Antibody substitutions at the surface of ferredoxin III

The target was the nif-specific ferredoxin III from Candidatus Woesearchaeota, possibly a single domain of it: MAELSIISLKVQTSITKAGKLWIPKYFLGCDEDKCISCGQCVQTCPRGVLKLDRIGTRIVSTISDPDNCIGCTACMNACKNQCIICAAKRL

The starting binder was an antibody Fv with heavy and light variable domains: VH: EVQLQQSGAELVKPGASVKLSCKASGYTFTSYYMHWVKQRPGQGLEWIGLIVPSYGATYYNEKFKTRATLTVDKSSSTAYMQLSSLTSEDSAVYYCARSSTRSPYMGMDVWGTGTTVTVSS VL: QIVLTQSPALMAASPGEKVTITCSVSSSSSDKSLHWYQQKSETSPKPWIYGASNLASGVPIRFSGSGSGTSYSLTISSLEAEDAATYYCQQSSSQTDTFGGGTKLEIK

Backbone model:
């Protein structure tokens, strides 16, 4: 990617069972202004680490067990309002 | 036209349960939280709780958490509140009211017609 | 749980008078989460003011809202007979939504 060629970023990588390299991107947060409480991110998480929390007026996606997040980005991809922020872990 | 149509008046005995309905029309049901609010005769408003219709998550006032159950039927755009172990203190008008999931800071912008529950021996 | 205290609980005023109703909140909260409703006898509450200062649709411009932190008010610049009602403040910035006890406004 053009971004990678301009700035060398050292990030955690992983390997599939077939030996292919990939970059896990872990849940960092939810943009509260975009979240509509639909729950798609919670339902799609394969590790069950997300929940909808009431934080004042807002009901938004939060992570209850960050150490169990595998960095698959299923939550980000399921979010129709692009609320979920996932990022690679820097080394 | 946005409407919240509530079920008719209920006359019930102490110790019984009641299930109230609130039918939404004129808008996308899953784009709004649904609140329930109690008002005893001559008294103020008391929040019971809310339900997120798209997901079914519920959040309750602690005073009602053990006796109130909020549910929805998305296919009929209808919200329900069941209240159990009724006493005379539960004689009130019960309102449903919506608030936007996209603009939650605009308050409860549409209120239902209210259902009167009378608990008498 | 956040407690809302309205003052006065009951008041009467003459047509044309300036009326101010207050709502004190037990913990500082966002003014975006403070709302007012008007309720007339035997009817559902109506949205009146949202986010402390924004008039709901159809609300006459003689109404205004102000405040921040723990102190909010609803003001009627020149009272009209149709303004006789009970006014409730409400907050939605905590885990439990709460209403004030109401201010019943009567016409002299």
């Amino acid at each position: 990617m053009a971004e990678l060629s301009i700035i060398s970023l050292k990030v955690q990588t992983s390997i599939t069972k077939a030996g292919k390299l990939w970059i896990p991107k872990y849940f960092l947060g939810c943009d509260e202004d975009k979240c509509i409480s639909c729950g798609q991110c919670v339902q799609t998480c394969p590790r069950g680490v997300l929940k909808l929390d009431r934080i004042g007026t807002r009901i938004v996606s939060t992570i209850s067990d960050p150490d169990n997040c595998i960095g698959c980005t299923a939550c980000m991809n399921a979010c129709k309002n692009q609320c979920i922020i996932c990022a690679a872990k820097r080394l | 036209e946005v409407q919240l149509q509530q079920s008719g008046a209920e006359l019930v005995k102490p110790g019984a349960s009641v299930k109230l309905s609130c039918k939404a029309s004129g808008y996308t049901f899953t784009s709004y939280y649904m609140h329930w609010v109690k008002q005893r005769p001559g008294q103020g408003l008391e929040w019971i709780g809310l339900i997120v219709p798209s997901y079914g998550a519920t959040y309750y006032n602690e005073k009602f958490k053990t006796r109130a159950t909020l549910t929805v039927d998305k296919s009929s755009s209808t919200a329900y509140m069941q209240l159990s172990s009724l006493t005379s203190e539960d004689s009130a008008v019960y309102y449903c009211a919506r608030s936007s999931t996209r603009s939650p800071y605009m308050g409860m912008d549409v209120w239902g017609t209210g259902t009167t529950v009378t608990v008498s021996s | 749980q956040i407690v809302l205290t309205q003052s006065p609980a009951l008041m009467a005023a003459s047509p044309g008078e300036k009326v101010t109703i207050t709502c004190s909140v037990s913990s500082s909260s966002s003014d975006k989460s403070l709302h007012w409703y008007q309720q007339k006898s035997e009817t559902s509450p109506k949205p009146w003011i949202y986010g402390a200062s924004n008039l709901a649709s159809g609300v006459p411009i003689r109404f205004s809202g102000s405040g921040s932190g723990t102190s909010y008010s609803l003001t009627i610049s020149s009272l009209e007979a149709e303004d006789a009602a009970t006014y409730y403040c409400q907050q939605s910035s905590s885990q439990t939504d709460t209403f004030g006890g109401g201010t019943k406004l009567e016409i002299k």

The site comprised target loop residues C35 to G39, G56 and T57, helical residues V42 and Q43, and strand residues L52 to R54, R58 and I59. Numbering runs sequentially along each chain, without an antibody scheme. All structures and binding effects here were computed, and however reasonable they look, none was measured. Each trial was compared with the parent, the best design up to that point.

1. Heavy T101V replaced a hydroxyl with a methyl in CDR-H3, where the threonine rested against target I36. Predicted binding was essentially unchanged, and the parent stayed. Valine kept that contact, suggesting that either small branched side chain could serve.

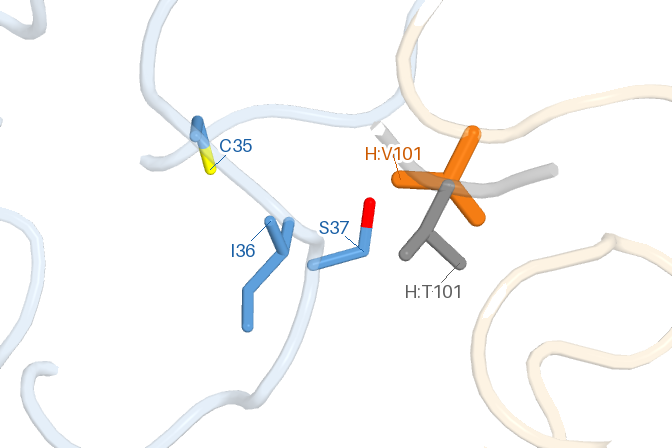
Heavy T101V near target C35, I36 and S37, with the old side chain gray, the new one orange and target residues blue. Only one of the repeated predictions is pictured each time, with dashes for its possible hydrogen bonds; the text follows the consensus of the predictions, so the two can differ.

2. Heavy Y59I removed a CDR-H2 tyrosine that hydrogen-bonded to the backbone of target L52 and lay against target R54 and I59. The variant came out behind in the prediction and was dropped. It could not be placed reliably on the target, perhaps because isoleucine lacked the reach and flat face of a ring.

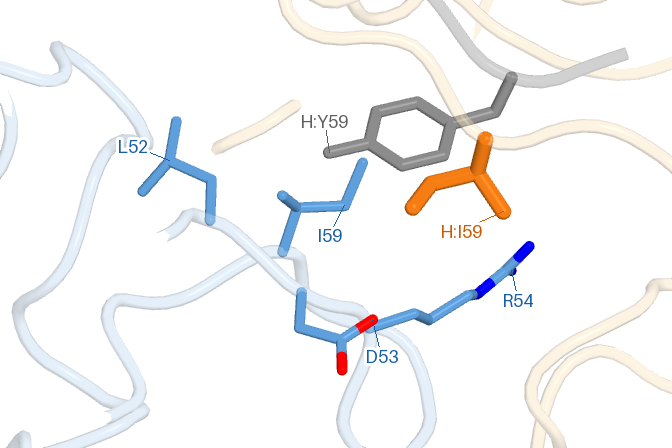
Heavy Y59I with target L52, D53, R54 and I59.

3. Heavy P104K was paired with light S92A. The CDR-H3 proline touched target T57, and the CDR-L3 serine hydrogen-bonded to that residue through its backbone. The pair underperformed in silico and was discarded. No dependable structure of the complex emerged, and either substitution could have been responsible.

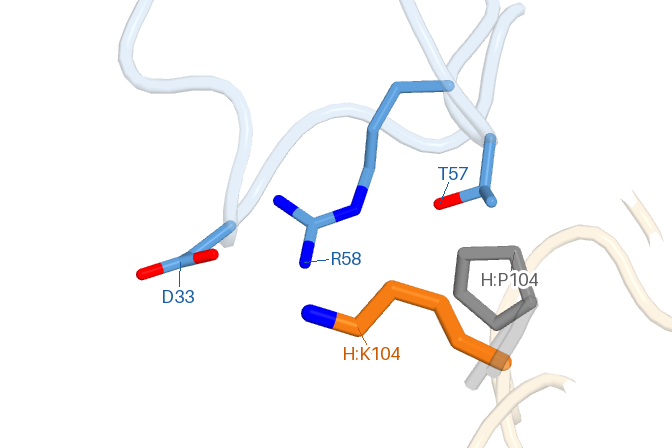
Heavy P104K with target D33, T57 and R58.

4. Heavy Y55F accompanied heavy P104K. The CDR-H2 tyrosine covered target G39, V42, Q43 and L52, while the proline met target T57. Predicted binding was weaker, so the parent remained. The binding geometry was again uncertain, with suspicion falling on the lysine shared with trial 3.

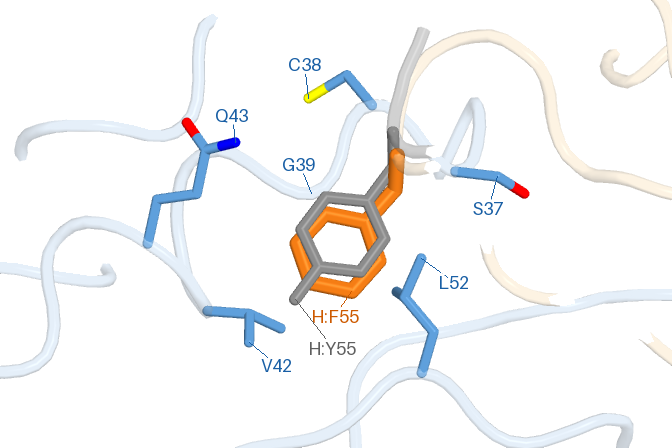
Heavy Y55F with target S37, C38, G39, V42, Q43 and L52.

5. Heavy T101V and heavy P104K altered the CDR-H3 residues touching target I36 and T57, respectively. This combination fell behind in the prediction and was set aside. It had no trustworthy docked arrangement. Since the valine alone had been neutral, the lysine was the likely cause, whether through its charge or the loss of proline's rigidity.

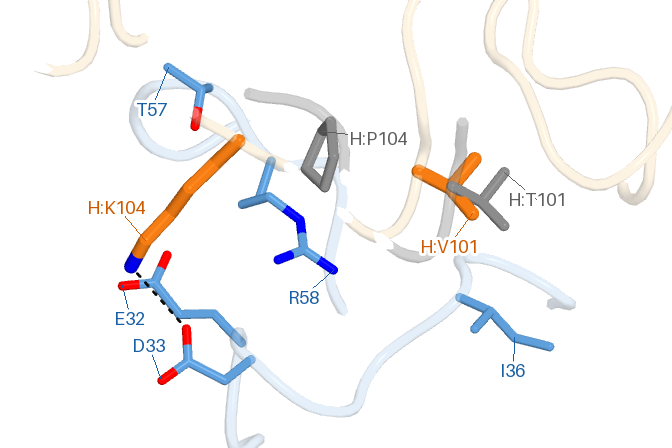
Heavy P104K and T101V with target E32, D33, I36, T57 and R58.

6. Heavy Y59F removed only the hydroxyl from the ring that contacted target R54 and I59 and hydrogen-bonded to target L52. It outperformed the parent in silico and replaced it. Phenylalanine lay against target L52, D53, R54 and I59, and heavy A57 gained contact with target L52. Taken with trial 2, this suggested that the ring's broad packing surface mattered more than the hydrogen bond.

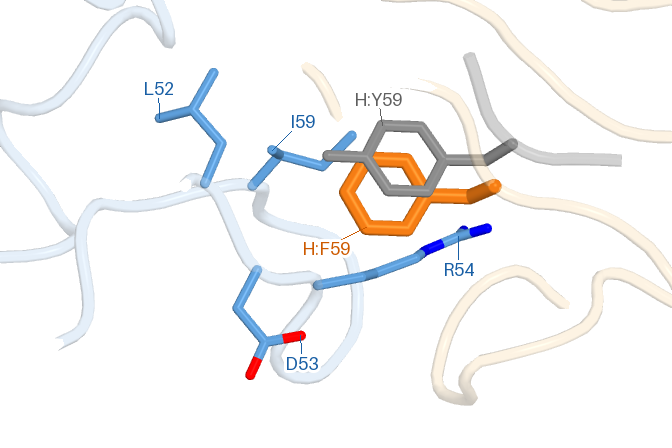
Heavy Y59F with target L52, D53, R54 and I59.

7. Heavy P104K was combined with light Q95T. The proline now touched target T57 and R58, while the CDR-L3 glutamine lay along target R54 and hydrogen-bonded to its backbone. The prediction put the variant behind, and it was not kept. Threonine only grazed target R54, and light S33 and S92 lost hydrogen bonds to target T57. The lysine sat close to target R58, making repulsion between positive charges a plausible explanation.

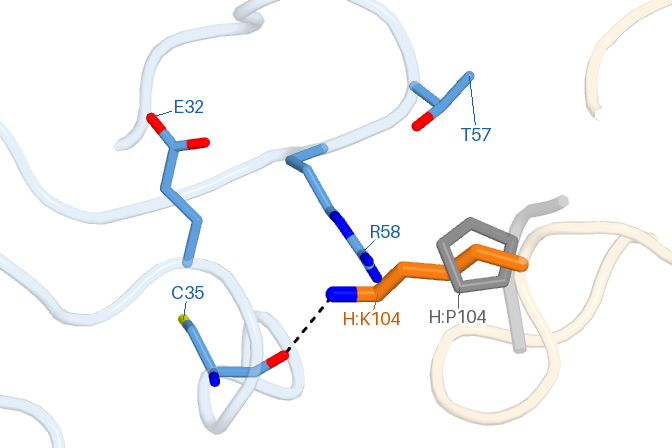
Heavy P104K with target E32, C35, T57 and R58.

8. Heavy T101W enlarged the side chain against target I36, and light S33D replaced a CDR-L1 serine hydrogen-bonded to target T57. Together they gave weaker predicted binding and were discarded. Tryptophan still met target I36 and added a backbone hydrogen bond to target R58, but aspartate scarcely reached target T57. Heavy P104 also lost its packing on target T57 and R58. Either the bulk or the missing serine bond may have outweighed the new contacts.

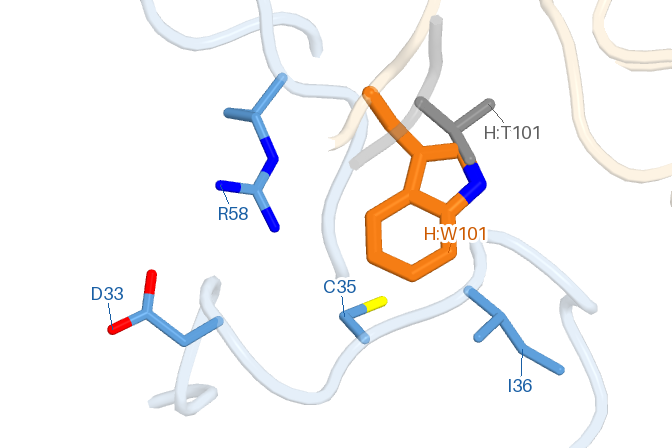
Heavy T101W with target D33, C35, I36 and R58, the old binder laid onto the new pose.

9. Heavy A57S added a hydroxyl in CDR-H2 beside target L52, while heavy P104K replaced the proline against target T57 and R58. The design underperformed in silico, leaving the parent in place. Serine preserved the contact with target L52. As in trial 7, lysine approached target R58 and light-chain hydrogen bonds to target T57 disappeared, again pointing toward an unfavorable charge.

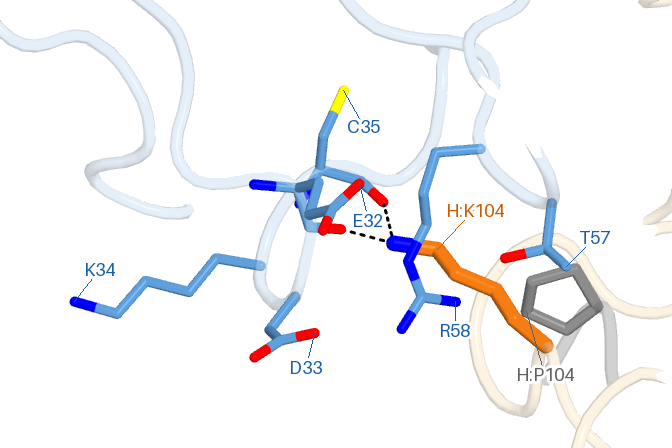
Heavy P104K with target E32, D33, K34, C35, T57 and R58.

10. Heavy Y55F and light Q95T changed the ring over target G39, V42, Q43 and L52 and the glutamine bonded to target R54. Predicted binding was stronger, and both were carried forward. Phenylalanine retained all of the ring's partners except target Q43, while threonine hydrogen-bonded to target R54 through its own backbone. A less polar ring may have suited this largely hydrophobic patch, though neither substitution was tested alone. Their earlier setbacks had both included heavy P104K.

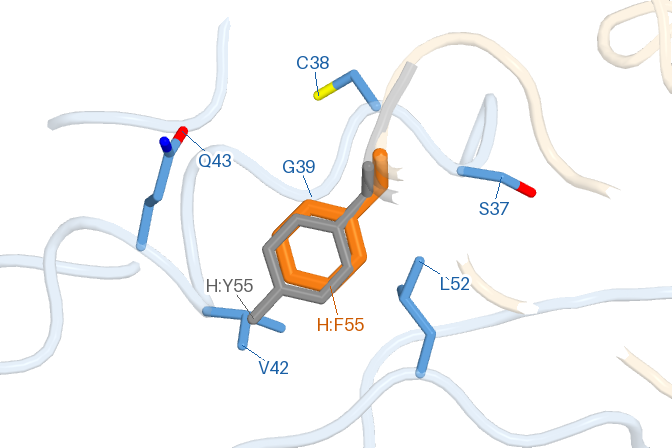
Heavy Y55F with target S37, C38, G39, V42, Q43 and L52.

11. Heavy S54K and light S92N replaced two hydrogen-bonding serines, the first in CDR-H2 engaging the backbone of target S37 and the second engaging target T57. The pair came out behind in the prediction and was dropped. Lysine leaned on target C38, asparagine merely brushed target R54, G56 and T57, and both sets of hydrogen bonds vanished. The larger side chains probably fitted these close polar contacts poorly, but their effects could not be separated.

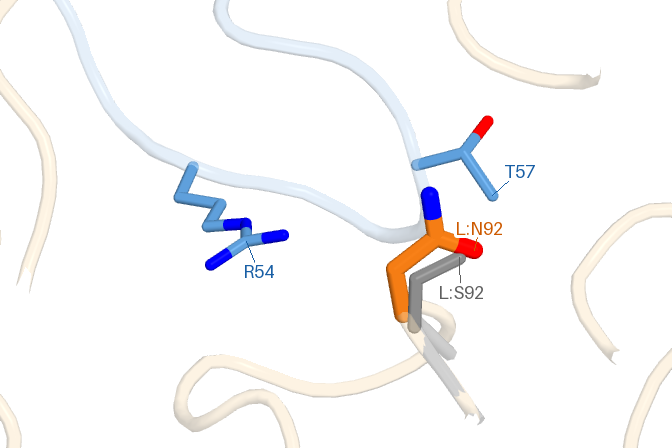
Light S92N with target R54 and T57.

12. Heavy T101V was joined by heavy G107L in CDR-H3. The threonine touched target I36, whereas the glycine had no persistent target contact. This design came out ahead in the prediction and became the parent. Valine stayed on target I36, and leucine made no lasting contact. Nearby, heavy M106 gained packing against target T57 and I59, heavy P104 traded its packing for a backbone hydrogen bond to target T57, and heavy Y105 left that residue. Leucine may have reshaped the loop, since valine alone had been neutral on an earlier parent, but it was never tested separately.

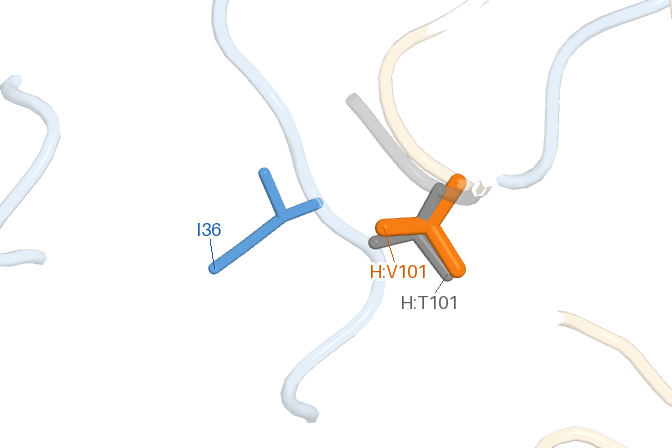
Heavy T101V with target I36.

13. Heavy S103F and light S93R replaced a CDR-H3 serine whose backbone bonded to target R58 and a CDR-L3 serine that skimmed target G56. Predicted binding weakened, and neither was retained. Phenylalanine found no stable partner, and arginine remained peripheral. Heavy Y105 gained contacts, but the backbone hydrogen bonds from heavy positions 103 and 104 were lost, suggesting a less favorable loop conformation.

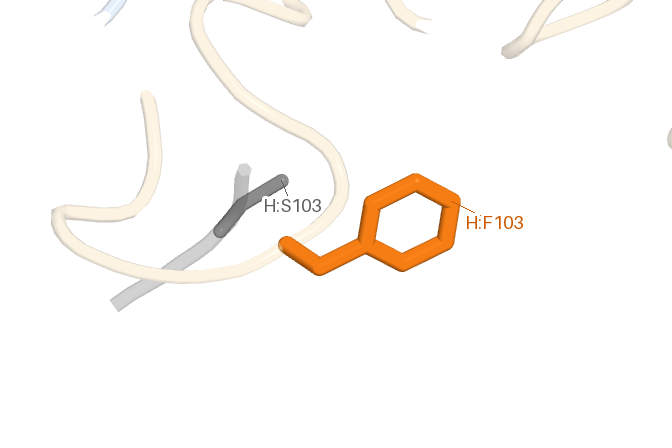
Heavy S103F, with no target residue close enough to be drawn.

14. Heavy V101F enlarged the residue on target I36, and light S33T added a methyl to a serine now only just touching target T57. In silico, the variant underperformed and was discarded. Both new residues packed against those partners, and heavy Y105 engaged target T57 and R58. However, heavy P104 lost its hydrogen bond and heavy M106 left target I59. As in trial 8, an aromatic at heavy 101 may have disturbed the loop, although light S33 changed both times too.

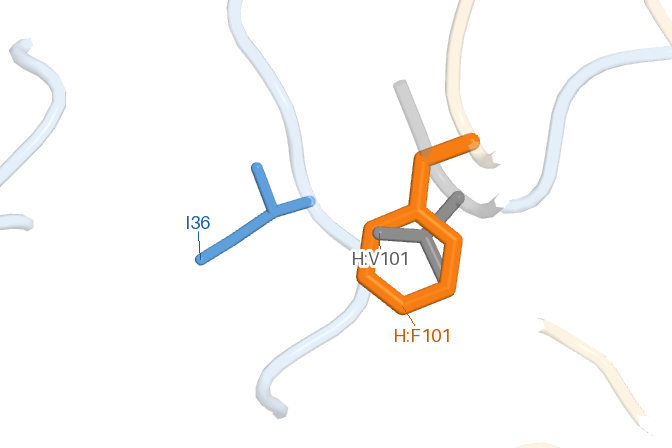
Heavy V101F with target I36.

15. Light S93N lengthened the serine in marginal contact with target G56. The prediction was about level, so the parent stood. Asparagine only brushed target G56 and T57, consistent with a tolerant position at the edge of the interface.

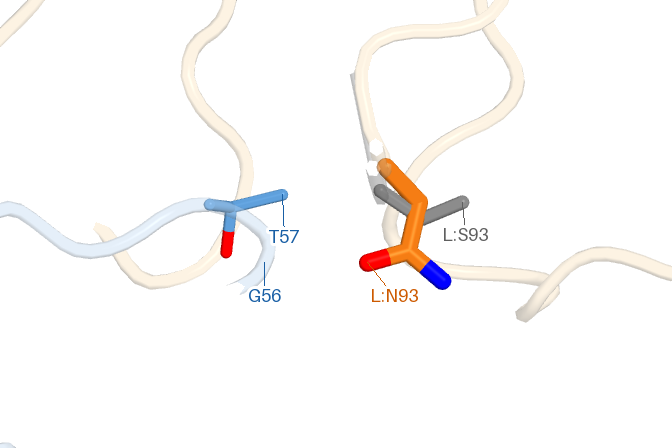
Light S93N with target G56 and T57.

16. Heavy V52A shortened a CDR-H2 residue against target S37 and I59, while light S93G removed the side chain near target G56. Predicted binding held roughly steady, and the parent was kept. Alanine hardly reached target S37, glycine stayed peripheral, and heavy S54 lost its hydrogen bond. New contacts, including heavy F55 with target Q43 and light S92 with target R54, may have compensated.

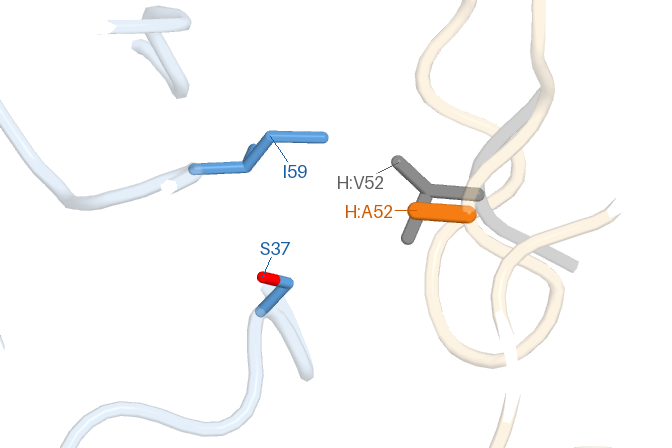
Heavy V52A with target S37 and I59.

The best design came from trial 12 and carried heavy Y55F, Y59F, T101V and G107L with light Q95T. Its predicted binding was far stronger than the starting design's, with moderate confidence in the modelled interface.

Its sequence was: VH: EVQLQQSGAELVKPGASVKLSCKASGYTFTSYYMHWVKQRPGQGLEWIGLIVPSFGATFYNEKFKTRATLTVDKSSSTAYMQLSSLTSEDSAVYYCARSSVRSPYMLMDVWGTGTTVTVSS VL: QIVLTQSPALMAASPGEKVTITCSVSSSSSDKSLHWYQQKSETSPKPWIYGASNLASGVPIRFSGSGSGTSYSLTISSLEAEDAATYYCQQSSSTTDTFGGGTKLEIK

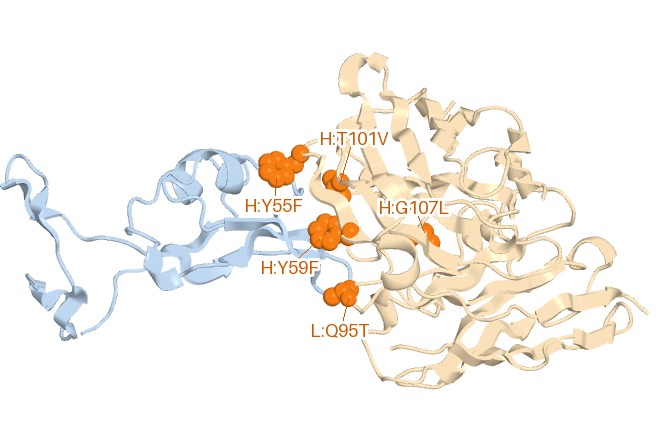
The final complex, with the target pale blue, the binder pale orange and side chains differing from the start as orange spheres.

The predictions favored an aromatic CDR-H2 face, with phenylalanine at heavy 59 across target L52 to R54 and I59 and, less clearly isolated, at heavy 55 over target G39, V42 and L52. In CDR-H3 they favored a small branched residue at heavy 101 against target I36, and proline at heavy 104. With leucine at heavy 107, this loop offered backbone hydrogen bonds to target T57 and R58 and laid heavy M106 against target R54, T57 and I59.

Other contacts persisted without being tested individually. Heavy Y33 and S54 hydrogen-bonded to target S37, heavy L50 and V52 packed against target I59, and light D97 formed a salt bridge with target R54.

The predictions argued most consistently against lysine at heavy 104, beside target R58, and also against isoleucine in place of the ring at heavy 59. On weaker evidence from paired substitutions, they disfavored aromatics at heavy 101 or 103 and larger side chains at heavy 54 or light 92.